The target is a protein from a Gammaproteobacteria bacterium, annotated as containing a colicin D immunity protein domain. Its binding site spans helices and loops, mixing acidic side chains with hydrophobic patches.

Target sequence: MITINLRESLIDLLRIIASVDEQLNYEKRVPIENVLDELICGWFDDLYNPNTTLFETAFNSQERRELDRFNYFFEKYVESIPDSPKLIDLQTSDEWKKIQSLANDTINKCGWDE

The starting binder was an antibody Fv: VH: DVQLQESGPSLVKPSQTLSLTCSVTGDSITSGSWSWIRKFPGNRLEYMGYVSIVGYPYYNPSLKSRISITRDTSKNQYYLDLNSVTTEDTATYYCANNRMGYWGQGTLVTVSA VL: DIVLTQSPATLSVTPGNSVSLSCRASQSASFLFHWYQQKSHESPRLLIKFRSKLASGIPSRFSGSGSGTDFTLSINSVETEDFGMYFCQQHSGQSRTFGGGTKLEIK

Modelled complex:
């Protein structure tokens, strides 16, 4: 049960990262100050803990390799994004578009597109 | 806004278990991850661990054999249990959300015979 | 774990002057690097997140900089309410550690 919750929560977060519309819906649903900051914290602080038994049970080895690749580039590109941008400005950023594309690629390679 | 409040004993004897409660108001504890931090005499801070948004705990390796962090979603509370305490566990204990933007006021716990 | 070494341990300053507080990491730290303030009898307060981003409600006289192993908190024109303890914190995977702190006190 906890393993299924981690898997579903991480995939759902990745879907929000991958989609302009999901990011807009996310902003409306939750009382948050900044979407980018919440997605960063959701990923790096809350859900992406790859060196744990729970994570290794929740995702197979191919999925973990794809998530590790996404994590590397997410960290790399997010460092170049201006501090706490408004969502509309974030969505026009070249760096954010790359992150969205990588999230989509990860979803497709892992078969998580529904 | 989110508010956190620690509660529990202020004095614990060596070898006993230190048990603290954090009550969260203004948000559901299922909406985030929740941490325990302590400050020793001499102002050194130690991150102890957290319970994640999915209810799974993560612990500082230095404490892993002695620490338990759990939550009760029906009470909107999360808990610290620290086993086999010594006088070196005397500290002010804080609960905080895992991003550490919201902190409780802290509770001093003294471990003394 | 990454060890964070803050210097100086104590910094005495006259209000109105500017200061810089140093935090050095034992190995390269990620952008998940934060600064906290703790005044006497208060809980810690997040000042700077992600190396350089001001947290909500923090005055613009505070700024953060650095990367890799060397990080700096700067306070331009110190005010009397700024005296207290300052801590750096890093996050690498599940490893979250604090520096030993710098006490900012009135000269």
């Amino acid at each position: 049960m906890i393993t299924i919750n981690l898997r579903e929560s991480l995939i759902d977060l990745l879907r929000i990262i991958a989609s302009v519309d999901e990011q807009l819906n996310y902003e409306k649903r939750v009382p948050i100050e900044n979407v980018l900051d919440e997605l960063i914290c959701g990923w790096f602080d809350d859900l992406y803990n790859p060196n744990t038994t729970l994570f290794e049970t929740a995702f197979n080895s191919q999925e973990r390799r794809e998530l590790d690749r996404f994590n590397y580039f997410f960290e790399k590109y997010v460092e170049s994004i201006p501090d706490s941008p408004k969502l509309i400005d974030l969505q026009t950023s070249d760096e954010w578009k790359k992150i969205q594309s990588l999230a989509n690629d990860t979803i497709n390679k892992c078969g998580w597109d529904e | 806004d989110v508010q956190l409040q620690e509660s529990g004993p202020s004095l614990v004897k060596p070898s006993q278990t230190l048990s603290l409660t954090c009550s969260v108001t203004g948000d559901s504890i299922t909406s985030g991850s929740w941490s325990w931090i302590r400050k020793f005499p001499g102002n050194r801070l130690e991150y102890m661990g957290y319970v994640s948004i999915v209810g799974y705990p993560y612990y500082n390796p230095s404490l892993k054999s002695r620490i338990s962090i759990t939550r009760d979603t029906s009470k909107n509370q999360y808990y610290l249990d620290l086993n086999s305490v010594t006088t070196e566990d005397t500290a002010t204990y804080y609960c905080a959300n895992n991003r550490m933007g919201y902190w409780g006021q802290g509770t001093l716990v003294t471990v003394s015979a | 774990d990454i060890v964070l070494t803050q210097s100086p341990a104590t910094l005495s300053v006259t209000p109105g002057n500017s200061v810089s507080l140093s935090c050095r990491a034992s190995q390269s730290a990620s952008f998940l690097f934060h600064w906290y303030q703790q005044k006497s009898h208060e809980s810690p307060r997040l000042l700077i997140k992600f190396r350089s981003k001001l947290a909500s409600g923090i005055p613009s006289r505070f700024s953060g900089s650095g990367s890799g192993t060397d990080f700096t908190l700067s306070i331009n024109s110190v005010e009397t309410e700024d005296f207290g303890m300052y801590f750096c914190q890093q996050h690498s995977g599940q490893s979250r550690t604090f520096g030993g702190g710098t006490k900012l006190e009135i000269k």

H: and L: mark the binder's heavy and light chains, and unprefixed residues belong to the target, with numbering sequential along each chain. All structures and binding outcomes here are computational predictions, and none has been measured.

In the starting model, CDR-H2 lay against Ile2, Asn5, Leu6, Leu47 and Leu54, while L:Phe31 covered Ile40, Phe44, Glu75, Val78 and Glu79. Both chains hydrogen-bonded to Asp45, and basic side chains paired with Asp37, Glu38 and Glu79.

Introducing L:Phe50→Tyr and L:Lys53→Met into CDR-L2 raised the predicted affinity. The phenylalanine had rested on Ile40. Tyrosine kept that contact, extended to Phe44 and Val78, and hydrogen-bonded to Asp45, as its added hydroxyl allows. Methionine gave up the lysine's salt bridge to Asp37 but stayed against Asp83 and reached the hydrophobic Ile81. Either mutation could explain the gain, and both were carried forward.

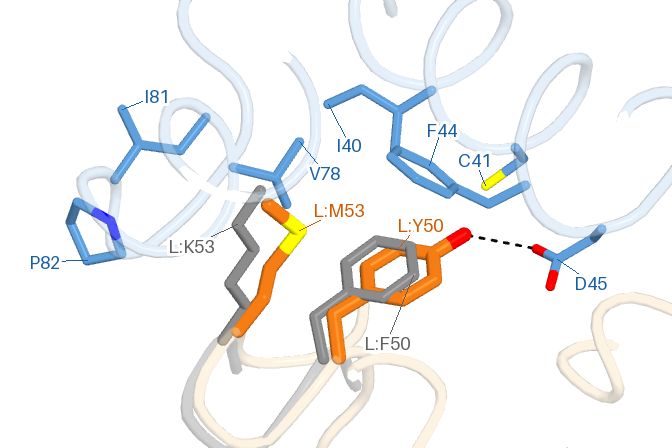
L:Phe50→Tyr and L:Lys53→Met near Ile40, Asp45 and Ile81, with the old binder laid onto the new pose, old side chains gray, new ones orange and target residues blue. The close-ups each come from a single predicted structure, whose polar contacts are dashed; the text counts only contacts that most of the models share.

In the H:Arg99→Lys variant, the binder's modelled hold on the target was stronger. This CDR-H3 arginine had formed salt bridges with Glu38 and Asp46. Lysine kept the Glu38 bridge and the packing on Cys41 but left Asp46, which now hydrogen-bonded with H:Tyr50 and H:Ser52. The slimmer cation may have let CDR-H2 settle around Asp46. This became the best design so far.

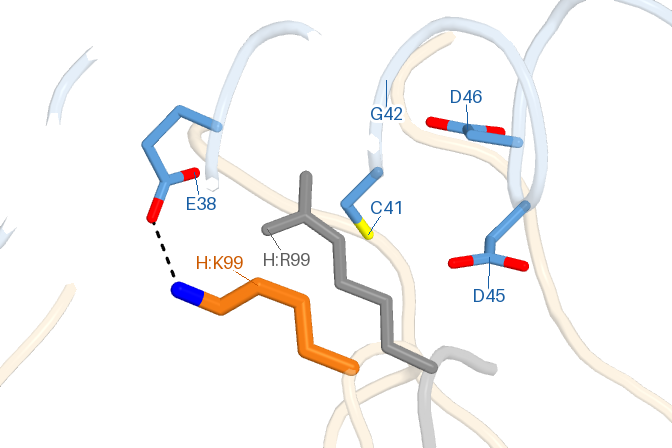
H:Arg99→Lys with Glu38, Cys41 and Asp46.

The H:Val54→Ala mutation in CDR-H2 severely compromised predicted affinity and was discarded. Valine had packed against Asn5, and alanine still touched both Asn5 and Leu6, so the contacts do not explain the drop. Possibly valine's branched side chain filled the space better or helped shape the loop.

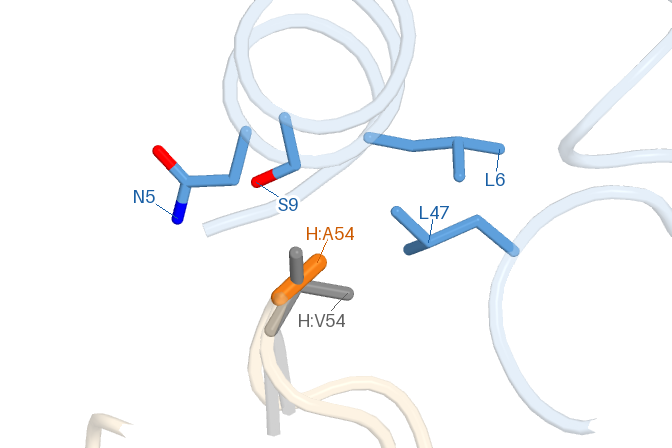
H:Val54→Ala with Asn5, Leu6 and Leu47.

According to the prediction, H:Ser52→Gly made the binder far worse at holding the target. The serine's hydrogen bond to Asp46 disappeared, and nearby H:Tyr50 lost its grip on Asp46 and Asn49, although H:Ser33 gained a bond to Asp46. Glycine's flexibility may have loosened CDR-H2 beyond the mutated position. Serine stayed.

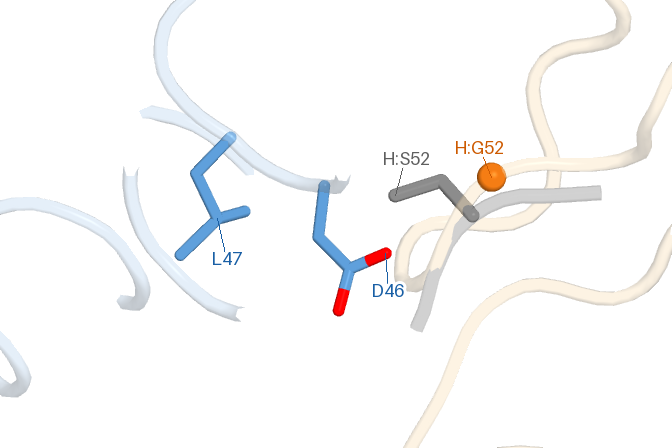
H:Ser52→Gly beside Asp46 and Leu47.

Per the model, binding after L:Phe31→Gly and L:Lys49→Gly moved downward relative to the best design so far. In CDR-L1, the ring's packing on Phe44, Glu75, Val78 and Glu79 gave way to a backbone hydrogen bond with Glu79. The framework lysine's salt bridge to Asp37 vanished, as did that of L:Arg51 to Glu79. New bonds to the target's backbone apparently could not repay these losses, and neither mutation was kept.

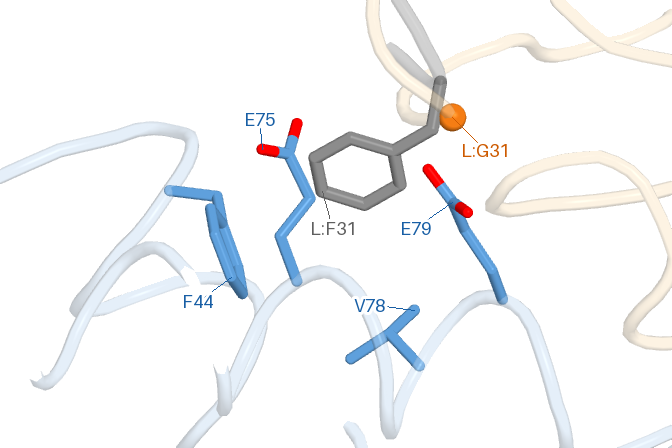
L:Phe31→Gly with Phe44, Glu75, Val78 and Glu79.

Introducing H:Ser52→His and H:Ile53→Lys sharply lowered the predicted affinity, and the pair was dropped. Both original residues had hydrogen-bonded to Asp46, the isoleucine through its backbone while also packing on Leu47. The variant could not be placed reliably, so its contacts are unknown. A lysine near an aspartate looks attractive, but the new side chains may have been too bulky here.

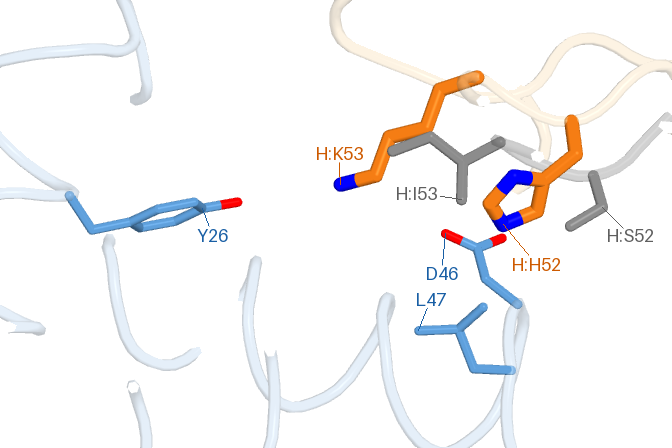
H:Ser52→His and H:Ile53→Lys near Tyr26, Asp46 and Leu47.

In the H:Val54→Tyr variant, the computed hold on the target was much weaker, with no trustworthy binding pose. A large aromatic ring may not fit where valine met Asn5. Since alanine had also fared badly, this position seemed to need a closely matched size, and valine remained.

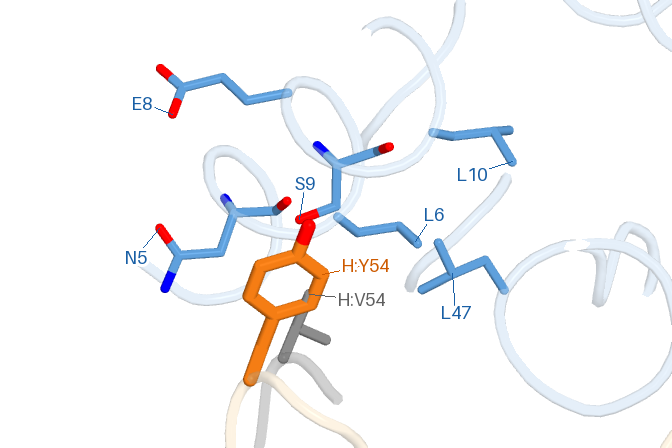
H:Val54→Tyr laid onto the earlier design's pose, near Asn5, Leu6 and Ser9.

Together, the H:Ser52→Arg and H:Tyr56→Arg mutations cut predicted affinity steeply and were set aside. They replaced the small hydrogen-bond partner of Asp46 and the CDR-H2 ring lying on Ile2 and Leu54. No dependable pose emerged. Arginine might complement an acidic target overall, yet it was probably too long for the first site and too polar for the second.

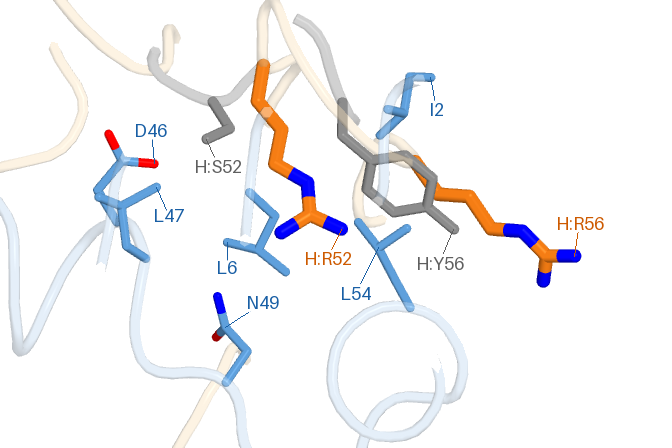
H:Ser52→Arg and H:Tyr56→Arg laid onto the earlier design's pose, near Ile2, Asp46 and Leu54.

The prediction for H:Tyr56→Lys, H:Tyr102→Met and L:Gln94→Tyr was a binder far worse at holding the target, and none was retained. Beforehand, H:Tyr56 had covered Ile2 and Leu54, H:Tyr102 in CDR-H3 had grazed Glu33, and L:Gln94 in CDR-L3 had hydrogen-bonded to Asn49. The new arrangement was uncertain. Putting a charge against the hydrophobic patch was a plausible cause, though the other mutations may have contributed.

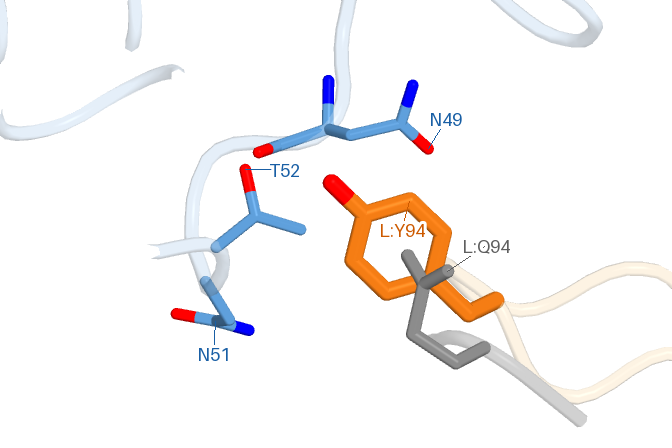
L:Gln94→Tyr laid onto the earlier design's pose, near Asn49, Asn51 and Thr52.

Modelled binding after L:Leu32→Arg, L:Ser56→Phe and L:Arg96→Lys moved far downward, leaving the best design so far unchanged. At position 32 in CDR-L1, arginine preserved leucine's packing on Phe44 and added a bond to its backbone. However, phenylalanine lost the CDR-L2 serine's hydrogen bond to Glu33, and the shorter lysine lost the CDR-L3 arginine's bond to the Asp45 backbone. The arginine-to-lysine swap kept the charge but not the contact, although its share of the drop was not isolated.

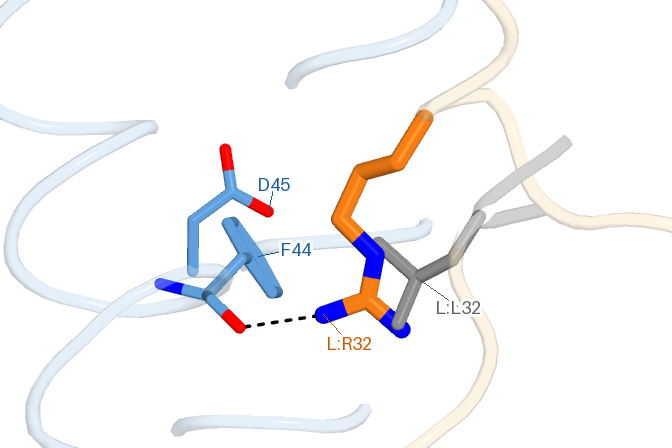
L:Leu32→Arg with Phe44 and Asp45.

Introducing H:Tyr58→Ile and L:Arg51→His lowered the predicted affinity. In CDR-H2, tyrosine had packed on Asn49, whereas isoleucine only brushed Asn49 and Thr52. In CDR-L2, arginine's salt bridge to Glu79 dwindled to a faint contact from histidine, which is shorter and usually uncharged. Both replacements seemed to lack reach, and neither was adopted.

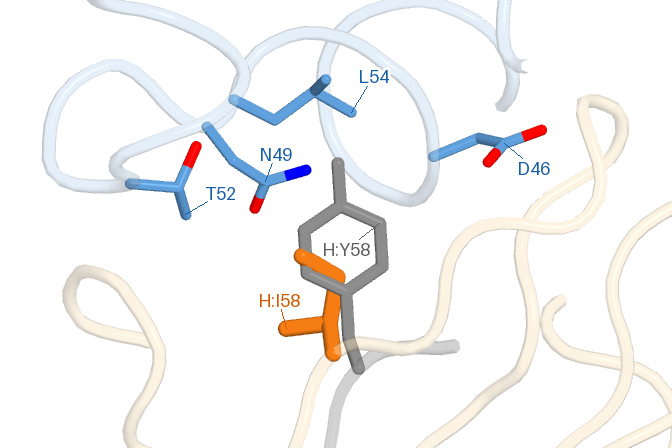
H:Tyr58→Ile with Asn49, Thr52 and Leu54.

In the H:Ser52→Lys variant, the binder's expected hold was far weaker. Despite its positive charge, lysine merely skimmed Asp46 and Asn49, losing the serine's hydrogen bond. The pose shifted, and H:Tyr50 came away from both residues. Alongside the glycine result, this suggested that the position needed a small side chain that supported the loop without crowding it. Serine was kept.

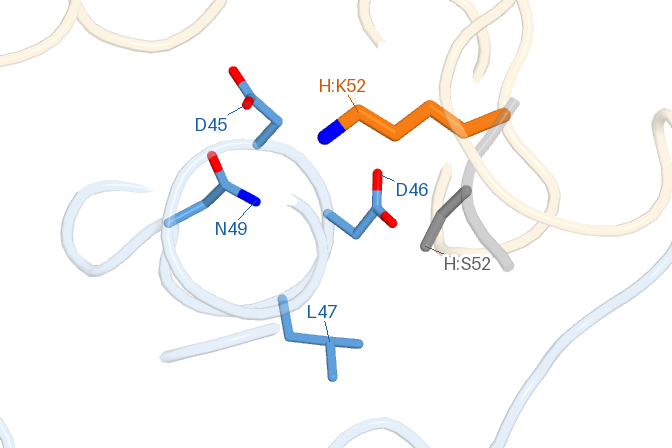
H:Ser52→Lys with Asp45, Asp46 and Asn49.

Combining the L:Phe31→Gly and L:Tyr50→Phe mutations badly compromised modelled affinity, so both were rejected. Glycine again traded broad ring packing for a backbone bond to Glu79, and L:Arg51 again lost its salt bridge. Phenylalanine at position 50 still lay on Ile40 and Val78 and reached Cys41, but had no hydroxyl for Asp45. Uncovering the patch around Phe44 while removing that bond probably cost more than the new contacts returned.

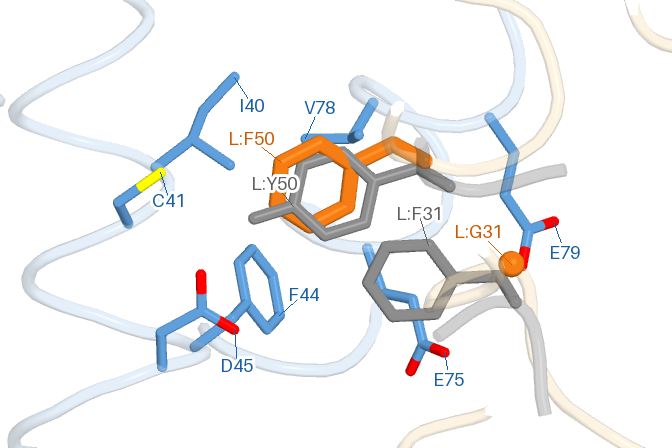
L:Phe31→Gly and L:Tyr50→Phe with Ile40, Phe44, Asp45 and Glu79.

According to the prediction, H:Ile53→Ser, L:Ser30→Thr and L:Tyr50→Arg made the binder better at holding the target. H:Ser53 gave up isoleucine's packing on Asp46 and Leu47 but kept the backbone bond to Asp46 and added one from its hydroxyl, while H:Ser52 released that aspartate. L:Thr30 in CDR-L1 lightly touched Glu75, where serine had made no lasting contact.

L:Arg50 exchanged tyrosine's Asp45 bond and Val78 contact for salt bridges to Asp37 and Asp83, while staying on Ile40. L:Lys49 also paired with Asp83, and L:His91 bonded to Asp45. Better matching of the acidic residues was a likely reason for the gain, but no mutation could be credited alone. All three entered the best design so far.

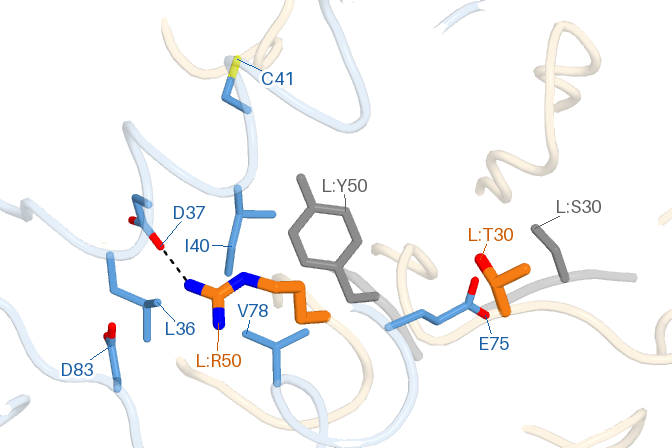
L:Tyr50→Arg and L:Ser30→Thr with Asp37, Ile40, Glu75 and Asp83.

Per the model, binding after H:Thr30→Ser, H:Val54→Ser and L:Phe31→Tyr fell far below that of the updated design, and no convincing pose was found. H:Thr30 in CDR-H1 had made no stable contact, but H:Val54 had packed on Asn5 and Leu47, and L:Phe31 on the patch around Ile40, Phe44 and Val78. Making both of these packing residues more polar was the likelier problem. The set was discarded.

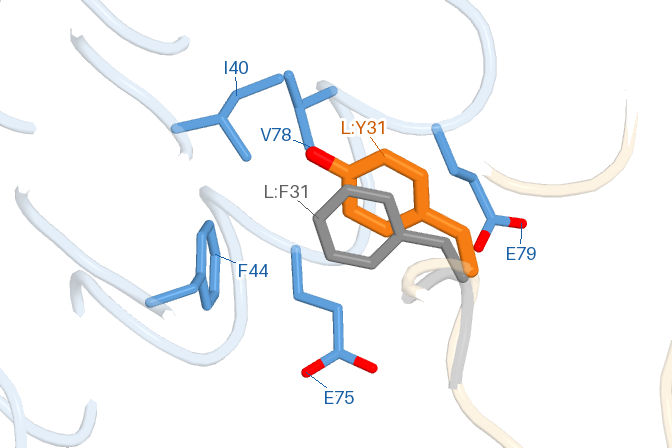
L:Phe31→Tyr laid onto the earlier design's pose, near Ile40, Phe44 and Val78.

Introducing H:Ser53→Met and L:Phe31→Tyr greatly lowered the expected affinity, and neither was kept. Methionine removed the hydroxyl that had bonded to Asp46, while tyrosine added one to the ring on the hydrophobic patch. With the variant's placement unresolved, either change could have been responsible.

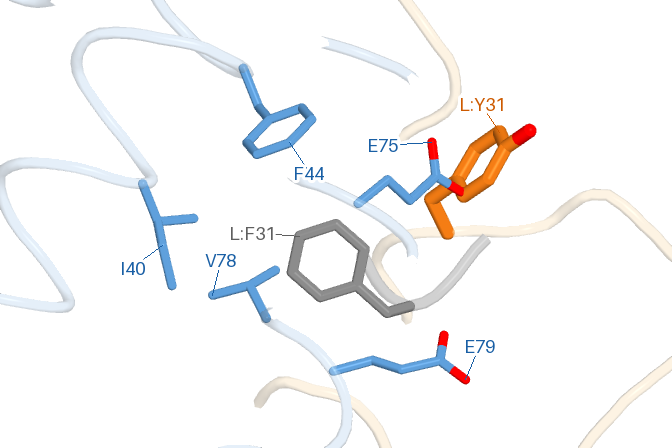
L:Phe31→Tyr laid onto the earlier design's pose, near Phe44, Glu75 and Glu79.

In the variant carrying only L:Phe31→Tyr, the predicted hold was much weaker. Tyrosine still lay against Glu75, Val78 and Glu79 but no longer packed on Ile40 or Phe44. Its hydroxyl probably kept the ring from seating against those nonpolar residues. This mutation alone could therefore have accounted for the previous two results, and phenylalanine stayed.

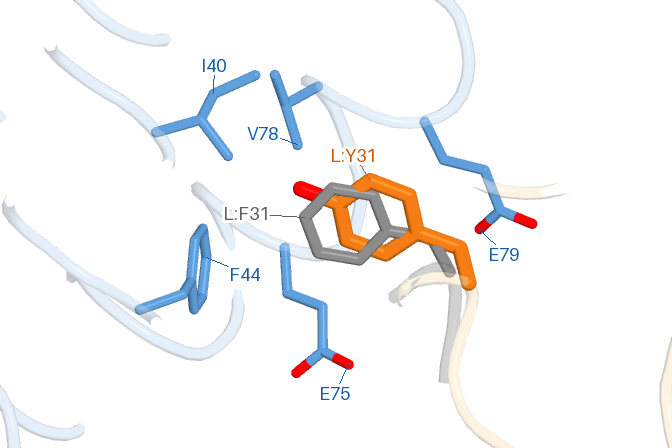
L:Phe31→Tyr with Ile40, Phe44, Glu75, Val78 and Glu79.

The H:Tyr56→Trp, H:Tyr58→Asn and L:Phe31→Asn mutations together severely compromised computed affinity and were not adopted. They enlarged the ring on Ile2 and Leu54, removed the one on Asn49 and Thr52, and put a small polar amide in place of the one on Ile40 and Phe44. The pose was too uncertain to show new contacts, but disturbing these aromatic surfaces plausibly spoiled the fit.

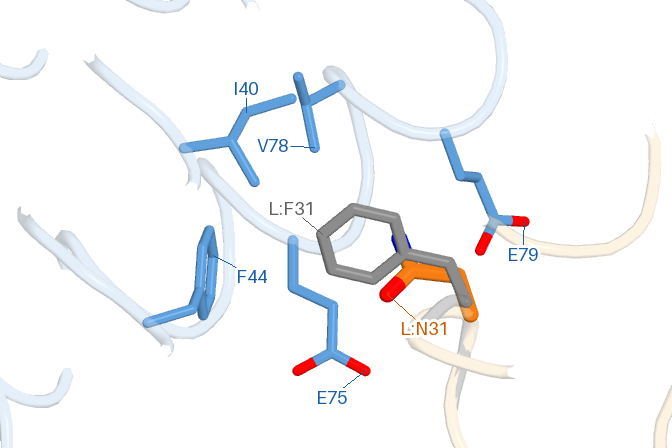
L:Phe31→Asn laid onto the earlier design's pose, near Ile40, Phe44 and Val78.

The best design overall differed from the start by H:Ile53→Ser, H:Arg99→Lys, L:Ser30→Thr, L:Phe50→Arg and L:Lys53→Met. It was predicted to bind far better than the starting Fv, with a confidently modelled interface.

Its sequence was: VH: DVQLQESGPSLVKPSQTLSLTCSVTGDSITSGSWSWIRKFPGNRLEYMGYVSSVGYPYYNPSLKSRISITRDTSKNQYYLDLNSVTTEDTATYYCANNKMGYWGQGTLVTVSA VL: DIVLTQSPATLSVTPGNSVSLSCRASQSATFLFHWYQQKSHESPRLLIKRRSMLASGIPSRFSGSGSGTDFTLSINSVETEDFGMYFCQQHSGQSRTFGGGTKLEIK

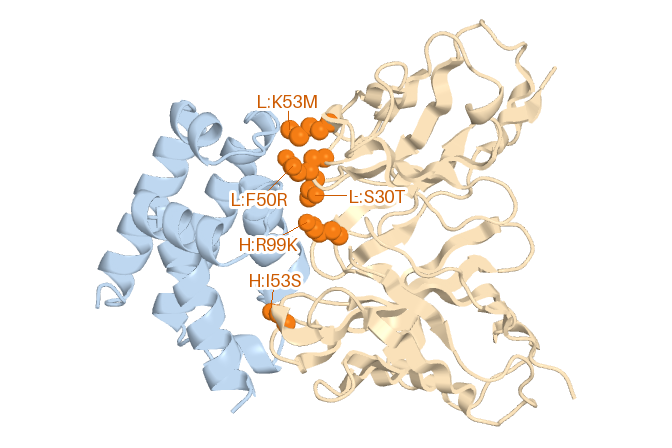
The whole final complex, with the target pale blue, the binder pale orange and side chains that differ from the start as orange spheres.

For this target, the predictions favored hydrogen bonding around Asp45 and Asp46, supplied by H:Tyr50, H:Ser53, H:Asn98, L:His91 and L:Arg96, with a small serine at H:52. They also favored positive charges placed to reach specific acids: H:Lys99 for Glu38, L:Lys49 and L:Arg50 for Asp37 and Asp83, and L:Arg51 for Glu79. Around these, the preferred packing came from L:Phe31 on Ile40, Phe44 and Val78, L:Leu32 on Phe44, H:Val54 on Asn5 and Leu47, H:Tyr56 on Ile2 and Leu54, and H:Tyr58 on Asn49 and Thr52.

The predictions argued against glycine or bulky residues at H:52, resizing H:Val54, and adding even a hydroxyl to L:Phe31. Designs that removed the L:31 ring or put a charge at H:56 also fared poorly, though always alongside other mutations. Despite the site's acidity, positive charge appeared useful only where the side chain had room and a partner within reach.